One residue stands out on this surface: a histidine, the only aromatic side chain the binder meets across a patch of leucines, isoleucines and charged residues. It belongs to the K-box domain of AGL5, a MADS-box protein from Arabidopsis thaliana.

Target, AGL5 K-box: TQYYQQEASKLRRQIRDIQNLNRHILGESLGSLNFKELKNLESRLEKGISRVRSKKHEMLVAEIEYMQKREIELQNDNMYLRSKITERTGL
Starting binder: SIIRIKELLREEPDIPKELANDPEIREIILEVIVLALFYIIVLFKNYPNNKEIRKQLEEMIEIVKKWLNNLPDDEIVDKLREMAKKLREAIRNA

Here is the predicted structure of the unmutated complex.
């Protein structure tokens, strides 16, 4: 139940965010924001965008490291197979 | 500022499919989209008669649509895409 609890929590948060957005589009609960509140919203946006950029960077670095490891493994496999061919031909 | 936020959003439109399928990354992307739509709504309501701001908001909506296109389609993404379309129509028709 605990692993489904995490998934359910994420879904509830997403639904809540969408419901909140719907209320703002309908216009009845949203007045004008003062300058401080607008700057806070801009800051939250900048932070979110930065988090996406950081995750994108992490993934690219991890992919490069995996490809480098895989290249070494394939080189070792090639060397091994070539040695097996030489052994079988007795030359 | 509007222009700064718009340009920050424009810089990150290409998200690899593997990244967009990661549940943690998907949640962060959805949060950005929701915040961006909310930001657009707030600015439109505070400056409904400013043609330059409305132009900037329409451009931001098109960028938000590009962010949405990076995600696998599901009920939430479809709903957000519909909201973005309705919001742009409301701004154009003001």

That histidine is the target's His24, and in the starting design the binder's Phe38 and Ile41 rest against it. Nearby, binder Tyr39 hydrogen-bonds to target Glu42, while binder Arg4 pairs with target Glu46. Everything here, structures and outcomes alike, is computed; nothing has been measured at the bench. Each variant is compared with the working design, the best so far, and there is time to guess before each outcome.

## Variant 1

Ile5→Phe + Ile25→Thr + Arg26→His + Ile41→Leu. On the binder, Ile5 lies against target Glu42, Leu45 and Glu46, Ile25 against Lys55, and Ile41 against His24 and Ile25. Arg26 touches nothing steadily.

When introduced into this binder, these changes have essentially no predicted effect on binding. The working design stays. Phe5 and Leu41 keep the old contacts, while Thr25 only grazes Lys55. Plausibly, one greasy side chain stands in for another at 5 and 41.

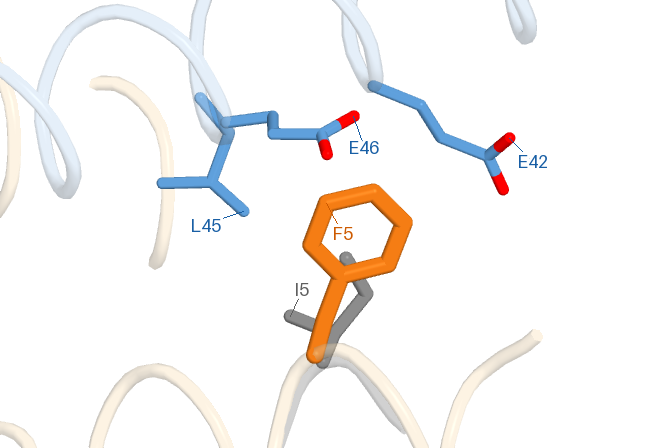
Binder Ile5→Phe, old side chain gray and new one orange, beside target Glu42, Leu45 and Glu46 in blue. These views use one predicted model apiece and draw its polar contacts as dashes; the discussion ignores those that don't recur across predictions.

## Variant 2

Ile2→Met + Arg4→Asn + Glu27→Val. Ile2 brushes target Glu42, Arg4 forms a salt bridge with Glu46, and Glu27 brushes Lys10.

Per the model, binding moves neither up nor down, so the working design stays. Met2 still brushes Glu42, Asn4 loses its steady contact, and Val27 now lies against Lys10. Asparagine carries no charge to pair with Glu46, yet the predicted cost is not visible in this combination.

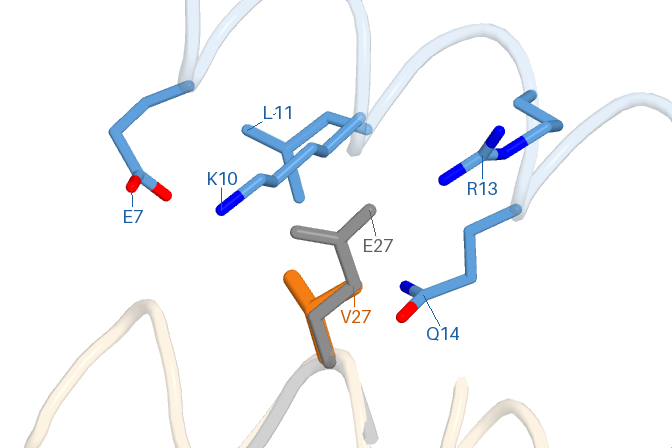
Binder Glu27→Val near target Glu7, Lys10, Leu11, Arg13 and Gln14.

## Variant 3

Glu11→Gln + Glu18→Met + Leu35→Tyr + Ala36→Tyr. Glu11 has a salt bridge with target Arg53, Glu18 grazes Met59, Leu35 covers Arg44 and Leu45, and Ala36 just reaches Leu45.

Four changes are made to the binder, and the predicted outcome is no real change. The working design stays. Gln11 keeps a hydrogen bond to Arg53, Met18 settles on Lys56, Met59 and Leu60, Tyr35 adds Leu41 and a hydrogen bond to Arg44, and Tyr36 covers Leu45. Backbone hydrogen bonds from Ser1 and Asp14 disappear, which may offset the gains.

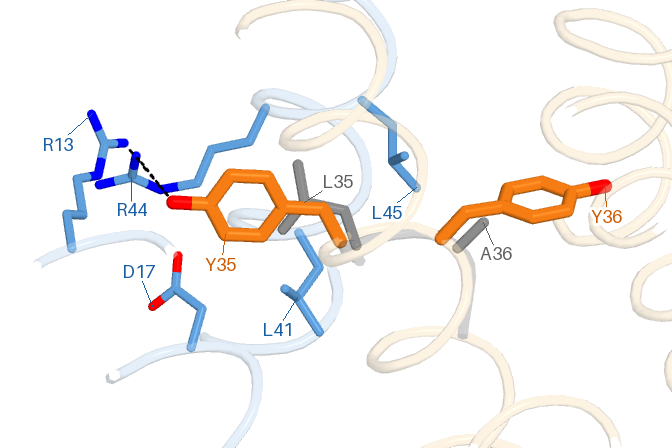
Binder Leu35→Tyr and Ala36→Tyr near target Arg13, Asp17, Leu41, Arg44 and Leu45.

## Variant 4

Arg4→Phe + Val34→Trp + Leu35→Met + Asn46→Tyr. Arg4 pairs with target Glu46, Val34 skims Asp17 and Leu21, Leu35 covers Arg44 and Leu45, and Asn46 skims Ser32 and Leu33.

The complex is likely no different in strength from the one with the working design, which stays. Phe4 rests on Glu46 without a charge pair, Trp34 covers Asp17 and Leu21, Met35 adds Leu41, and Tyr46 hydrogen-bonds to the backbone of Leu33. The larger side chains add contact, but perhaps only enough to balance the lost salt bridge.

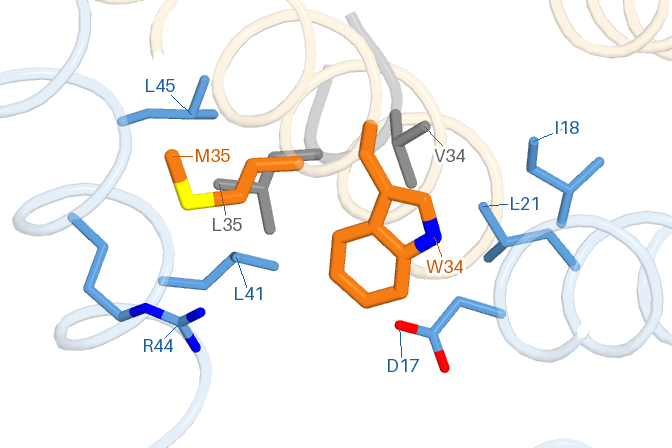
Binder Val34→Trp and Leu35→Met near target Asp17, Ile18, Leu21, Leu41, Arg44 and Leu45.

## Variant 5

Leu9→Arg + Val34→Met + Lys79→Glu. Leu9 sits on target Ile49, Val34 skims Asp17 and Leu21, and Lys79 skims Ile18.

Scoring places this variant about level with the working design, which stays. Arg9 has no steady contact, and neighboring Ile5 lets go of Glu42 and Leu45. Met34 covers Ile18 and Leu21, while Glu79 hydrogen-bonds to Asn22. Gains at one end may be cancelling losses at the other.

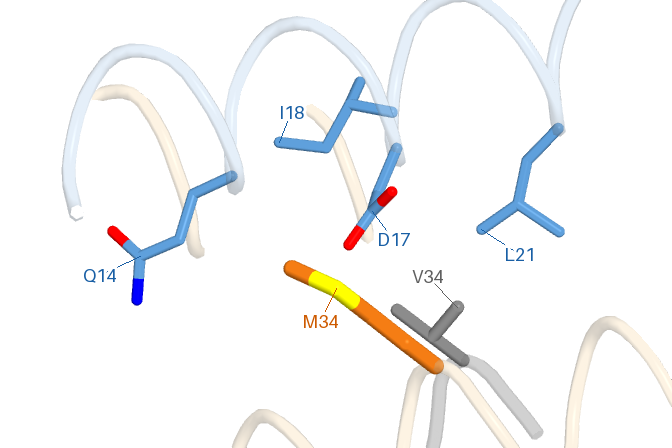
Binder Val34→Met near target Gln14, Asp17, Ile18 and Leu21.

## Variant 6

Leu8→Lys + Glu18→Arg + Glu27→Ser + Val42→Asn. Leu8 lies on target Glu46 and Ile49, Glu18 grazes Met59, Glu27 grazes Lys10, and Val42 rests on Leu33.

What is modeled here appears to enhance binding, and this becomes the working design. Lys8 forms a salt bridge with Glu46, and Arg18 forms one with Glu63. Ser27 hydrogen-bonds to Gln14, and Asn42 to the backbone of Leu33. The new charge pairs and polar contacts probably help as a set; nothing here separates them.

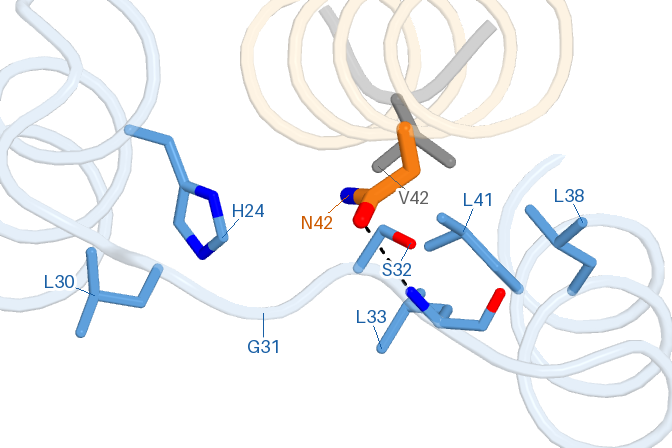
Binder Val42→Asn near target His24, Leu30, Gly31, Ser32, Leu33, Leu38 and Leu41.

## Variant 7

Ile5→Tyr + Glu12→Arg + Asn42→Trp. Ile5 touches target Glu42, Leu45 and Glu46, Glu12 pairs with Arg53, and Asn42 hydrogen-bonds to the backbone of Leu33.

When introduced into this binder, these changes are predicted to impair binding severely. The working design stays. The model cannot settle on an arrangement, so there are no new contacts to read. One likely contributor is Arg12, which puts positive charge where the binder had been pairing with a positive arginine.

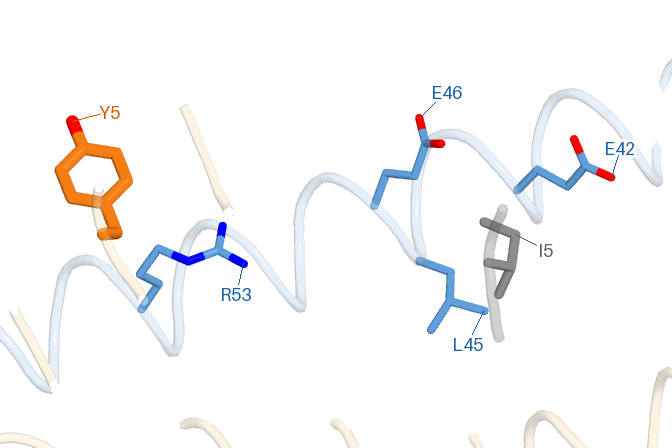
Binder Ile5→Tyr, laid onto the earlier design's pose, near target Glu42, Leu45, Glu46 and Arg53.

## Variant 8

Ile28→Tyr + Ile29→Leu + Leu35→His. Ile28 lies along target Arg51, Val52 and Lys55, Ile29 on Val52, and Leu35 on Arg44 and Leu45.

Per the model, binding stays about where it was, and so does the working design. Tyr28 keeps Arg51 and Lys55, Leu29 keeps Val52, and His35 trades its old partners for Leu41. The new side chains are still large enough to cover much of the same ground, which may be why little moves.

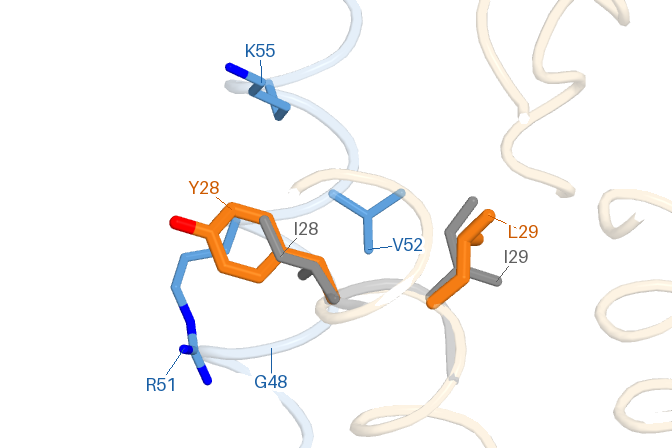
Binder Ile28→Tyr and Ile29→Leu near target Gly48, Arg51, Val52 and Lys55.

## Variant 9

Ile15→Phe + Glu31→Asp + Ile40→Val. Ile15 only grazes target Val52, Glu31 has a salt bridge with Arg51, and Ile40 has no steady contact.

Three changes are made to the binder, and the predicted outcome is an improvement. This is now the working design. Phe15 covers Lys56, and Asp31 switches to a salt bridge with Arg13 plus a hydrogen bond to Gln14. Val40 still touches nothing. The broader Phe15 and the extra polar contact at 31 are both plausible sources, and they arrive together.

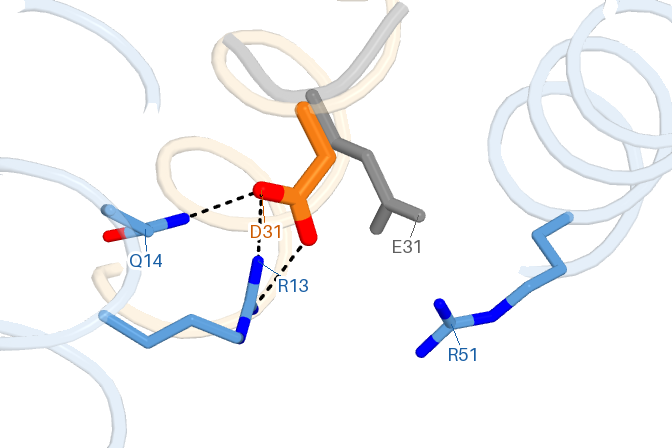
Binder Glu31→Asp near target Arg13, Gln14 and Arg51.

## Variant 10

Arg4→Glu + Arg18→Tyr + Leu35→Thr. Arg4 pairs with target Glu46, Arg18 pairs with Glu63, and Leu35 covers Arg44 and Leu45.

The complex is likely looser than with the working design, which stays. Tyr18 keeps a hydrogen bond to Glu63, and Thr35 keeps both old contacts. Glu4, however, now sits close to Glu46, and repulsion between like charges is a reasonable suspect.

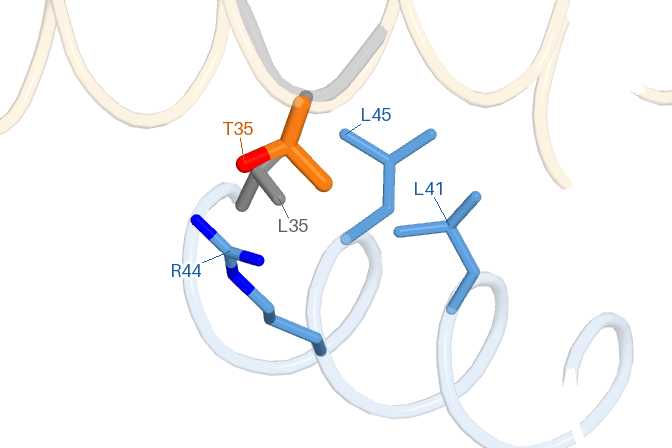
Binder Leu35→Thr near target Leu41, Arg44 and Leu45.

## Variant 11

Ser27→Gln + Asn46→Leu + Met83→Ile. Ser27 hydrogen-bonds to target Lys10 and Gln14, Asn46 to Ser32 and the backbone of Leu33, and Met83 nestles among Ile18, Leu21, Asn22 and Ile25.

Scoring places this variant far below the working design, which stays. The predicted pose shifts: Gln27 and Ile83 lose steady contact, and Leu46 only grazes Leu38. Leucine cannot replace the hydrogen bonds of Asn46, though that alone need not explain so large a drop.

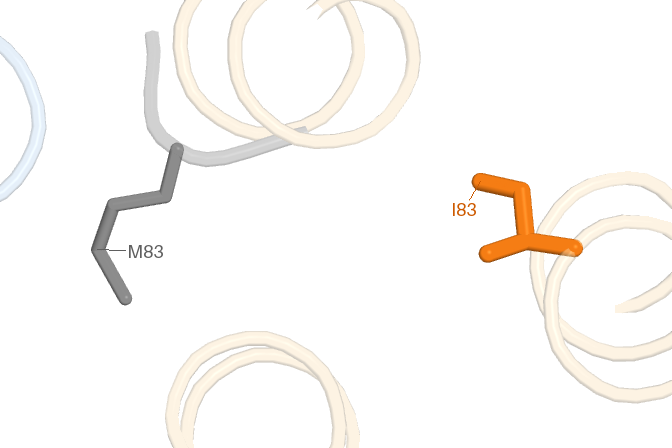
Binder Met83→Ile, with the old binder laid onto the new pose and no target residue close enough to draw.

## Variant 12

Ser27→Gln + Phe38→Ala + Met83→Ile. Two changes are familiar from the previous variant, with the same starting contacts. The third removes Phe38, which lies against target Leu21, His24 and Leu41.

What is modeled here appears to impair binding badly, and the working design stays. The pose is again different, Gln27 and Ile83 again touch nothing steadily, and Ala38 meets only Leu30. Alanine is far smaller than phenylalanine, a likely handicap, but the shared pair of changes may carry much of the damage.

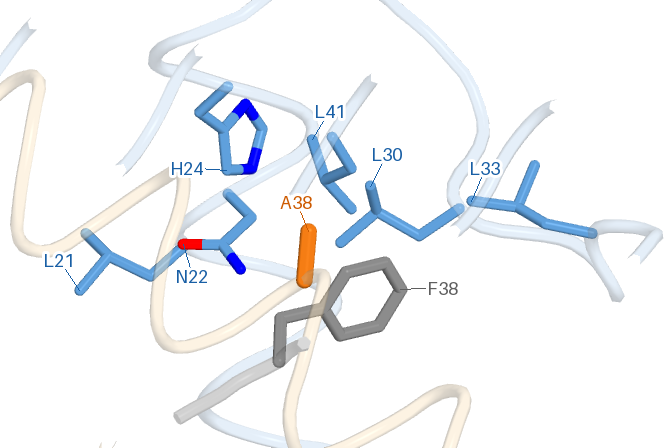
Binder Phe38→Ala near target Leu21, Asn22, His24, Leu30, Leu33 and Leu41.

## Variant 13

Lys8→Gln + Ile28→Leu + Ala90→Lys. Lys8 pairs with target Glu46 and covers Ile49, Ile28 lies on Arg51 and Lys55, and Ala90 touches nothing steadily.

When introduced into this binder, these changes are predicted to improve binding, and the result becomes the working design. Gln8 keeps Ile49 but gives up the salt bridge, Leu28 keeps both its partners, and Lys90 hydrogen-bonds to the backbone of Ile25. That new hydrogen bond may contribute, but the contacts don't settle which change matters.

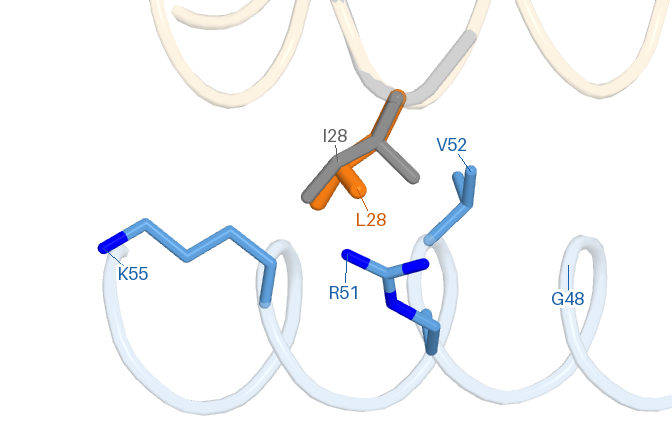
Binder Ile28→Leu near target Gly48, Arg51, Val52 and Lys55.

## Variant 14

Arg4→Ser + Glu11→Trp + Ile41→His + Asn42→Ile. Arg4 pairs with target Glu46, Glu11 pairs with Arg53, Ile41 lies on His24 and Ile25, and Asn42 rests on Leu33.

Per the model, binding moves downward, and the working design stays. His41 and Ile42 keep their old partners, but Ser4 only grazes Glu46 and Trp11 has no steady contact. Losing two charge pairs at once is the likeliest reading.

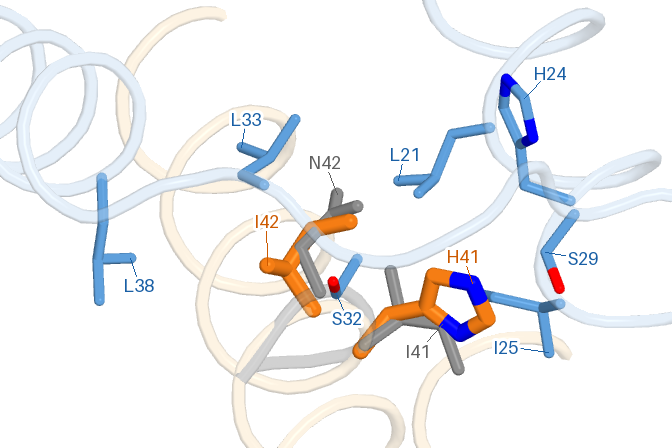
Binder Ile41→His and Asn42→Ile near target Leu21, His24, Ile25, Ser29, Ser32, Leu33 and Leu38.

## Variant 15

Arg4→Thr + Glu12→Arg + Phe38→Glu + Lys79→Ile. Arg4 pairs with target Glu46, Glu12 with Arg53 and Lys56, Phe38 covers Leu21, His24 and Leu41, and Lys79 grazes Asn22.

Four changes are made to the binder, and the predicted outcome is a steep decline. The working design stays. The pose shifts, Arg12 finds a new salt bridge with Glu63, Glu38 sits against Leu26 and Leu41, and Thr4 and Ile79 hold nothing steadily. A charged side chain suits leucines poorly, which may be part of the trouble.

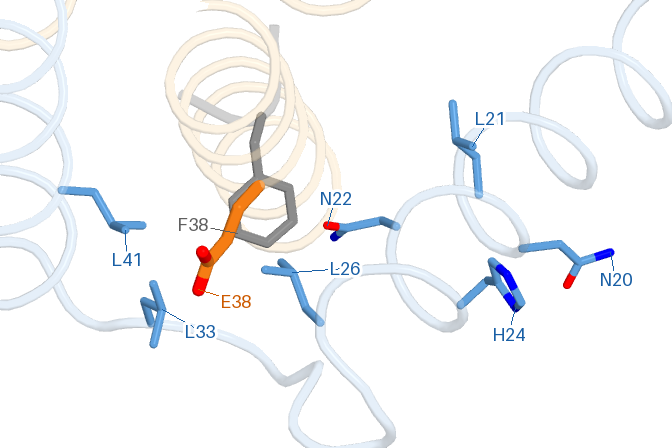
Binder Phe38→Glu near target Asn20, Leu21, Asn22, His24, Leu26, Leu33 and Leu41.

## Variant 16

Leu35→Ala + Leu37→Val + Phe38→Val. Leu35 covers target Arg44 and Leu45, Leu37 covers Leu21, and Phe38 covers Leu21, His24 and Leu41.

The complex is likely much looser than with the working design, which stays. Ala35 keeps only Leu45, Val37 keeps Leu21, and Val38 keeps only Leu41. All three replacements are smaller, so lost greasy contact is the natural inference.

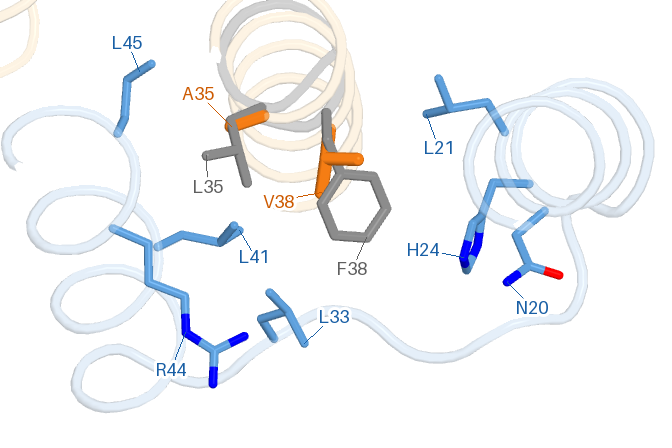
Binder Leu35→Ala and Phe38→Val near target Asn20, Leu21, His24, Leu33, Leu41, Arg44 and Leu45.

## Variant 17

Leu28→Ala + Leu35→Glu + Tyr39→Phe + Lys45→Glu. Leu28 covers target Arg51 and Lys55, Leu35 covers Arg44 and Leu45, Tyr39 hydrogen-bonds to Glu42, and Lys45 hydrogen-bonds to His24 and rests on Ser32.

Scoring places this variant below the working design. Glu35 gains a salt bridge with Arg44, and Glu45 keeps its hydrogen bond to His24. But Ala28 merely grazes Val52, and Phe39, lacking a hydroxyl, drops the hydrogen bond to Glu42. Those two losses may outweigh the new charge pair.

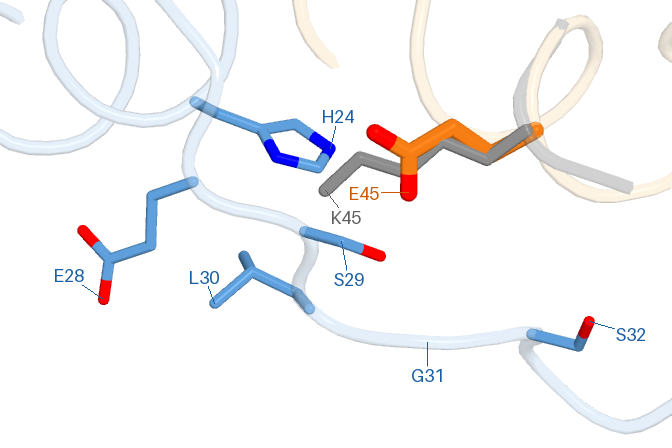
Binder Lys45→Glu near target His24, Glu28, Ser29, Leu30, Gly31 and Ser32.

## What this target wants

The overall best is the design set by variant 13, predicted to bind far better than the start.

Final binder: SIIRIKEQLREEPDFPKRLANDPEIRSLILDVIVLALFYVINLFKNYPNNKEIRKQLEEMIEIVKKWLNNLPDDEIVDKLREMAKKLREKIRNA

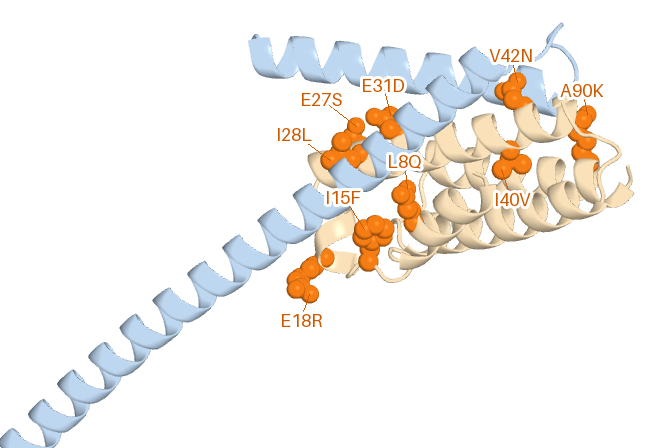
The whole final complex, target pale blue and binder pale orange, with side chains that differ from the start shown as orange spheres.

The predictions favor a greasy, well-filled center. Binder Phe38 covers target Leu21, His24 and Leu41, and alanine, valine and glutamate there all appear in steeply losing variants, though never alone. Position 35 accepts tyrosine, methionine or histidine without visible cost, while threonine, alanine and glutamate appear only in losing groups. Position 28 favors a large side chain over alanine. Met83 looks worth keeping, but its change to isoleucine always comes with Ser27→Gln.

Around that center, the predictions favor matched charge and hydrogen bonding: Glu11 and Glu12 facing Arg53, Arg18 facing Glu63, Asp31 facing Arg13, and Tyr39 reaching Glu42. Arginine at 12 appears only in steep losses. Arg4 is less clear-cut, since asparagine and phenylalanine are tolerated there, but glutamate beside Glu46 looks unwise. Small or polar side chains suit position 27, where serine reaches Gln14 and glutamine does not. Asn46 serves the Ser32 and Leu33 loop, and tyrosine is tolerated there too.

What to avoid, then, is shrinking the center, placing charge at 38, or setting like charges face to face. Most of these changes travel in groups, so each lesson remains a computed lean, waiting for single changes and a real experiment.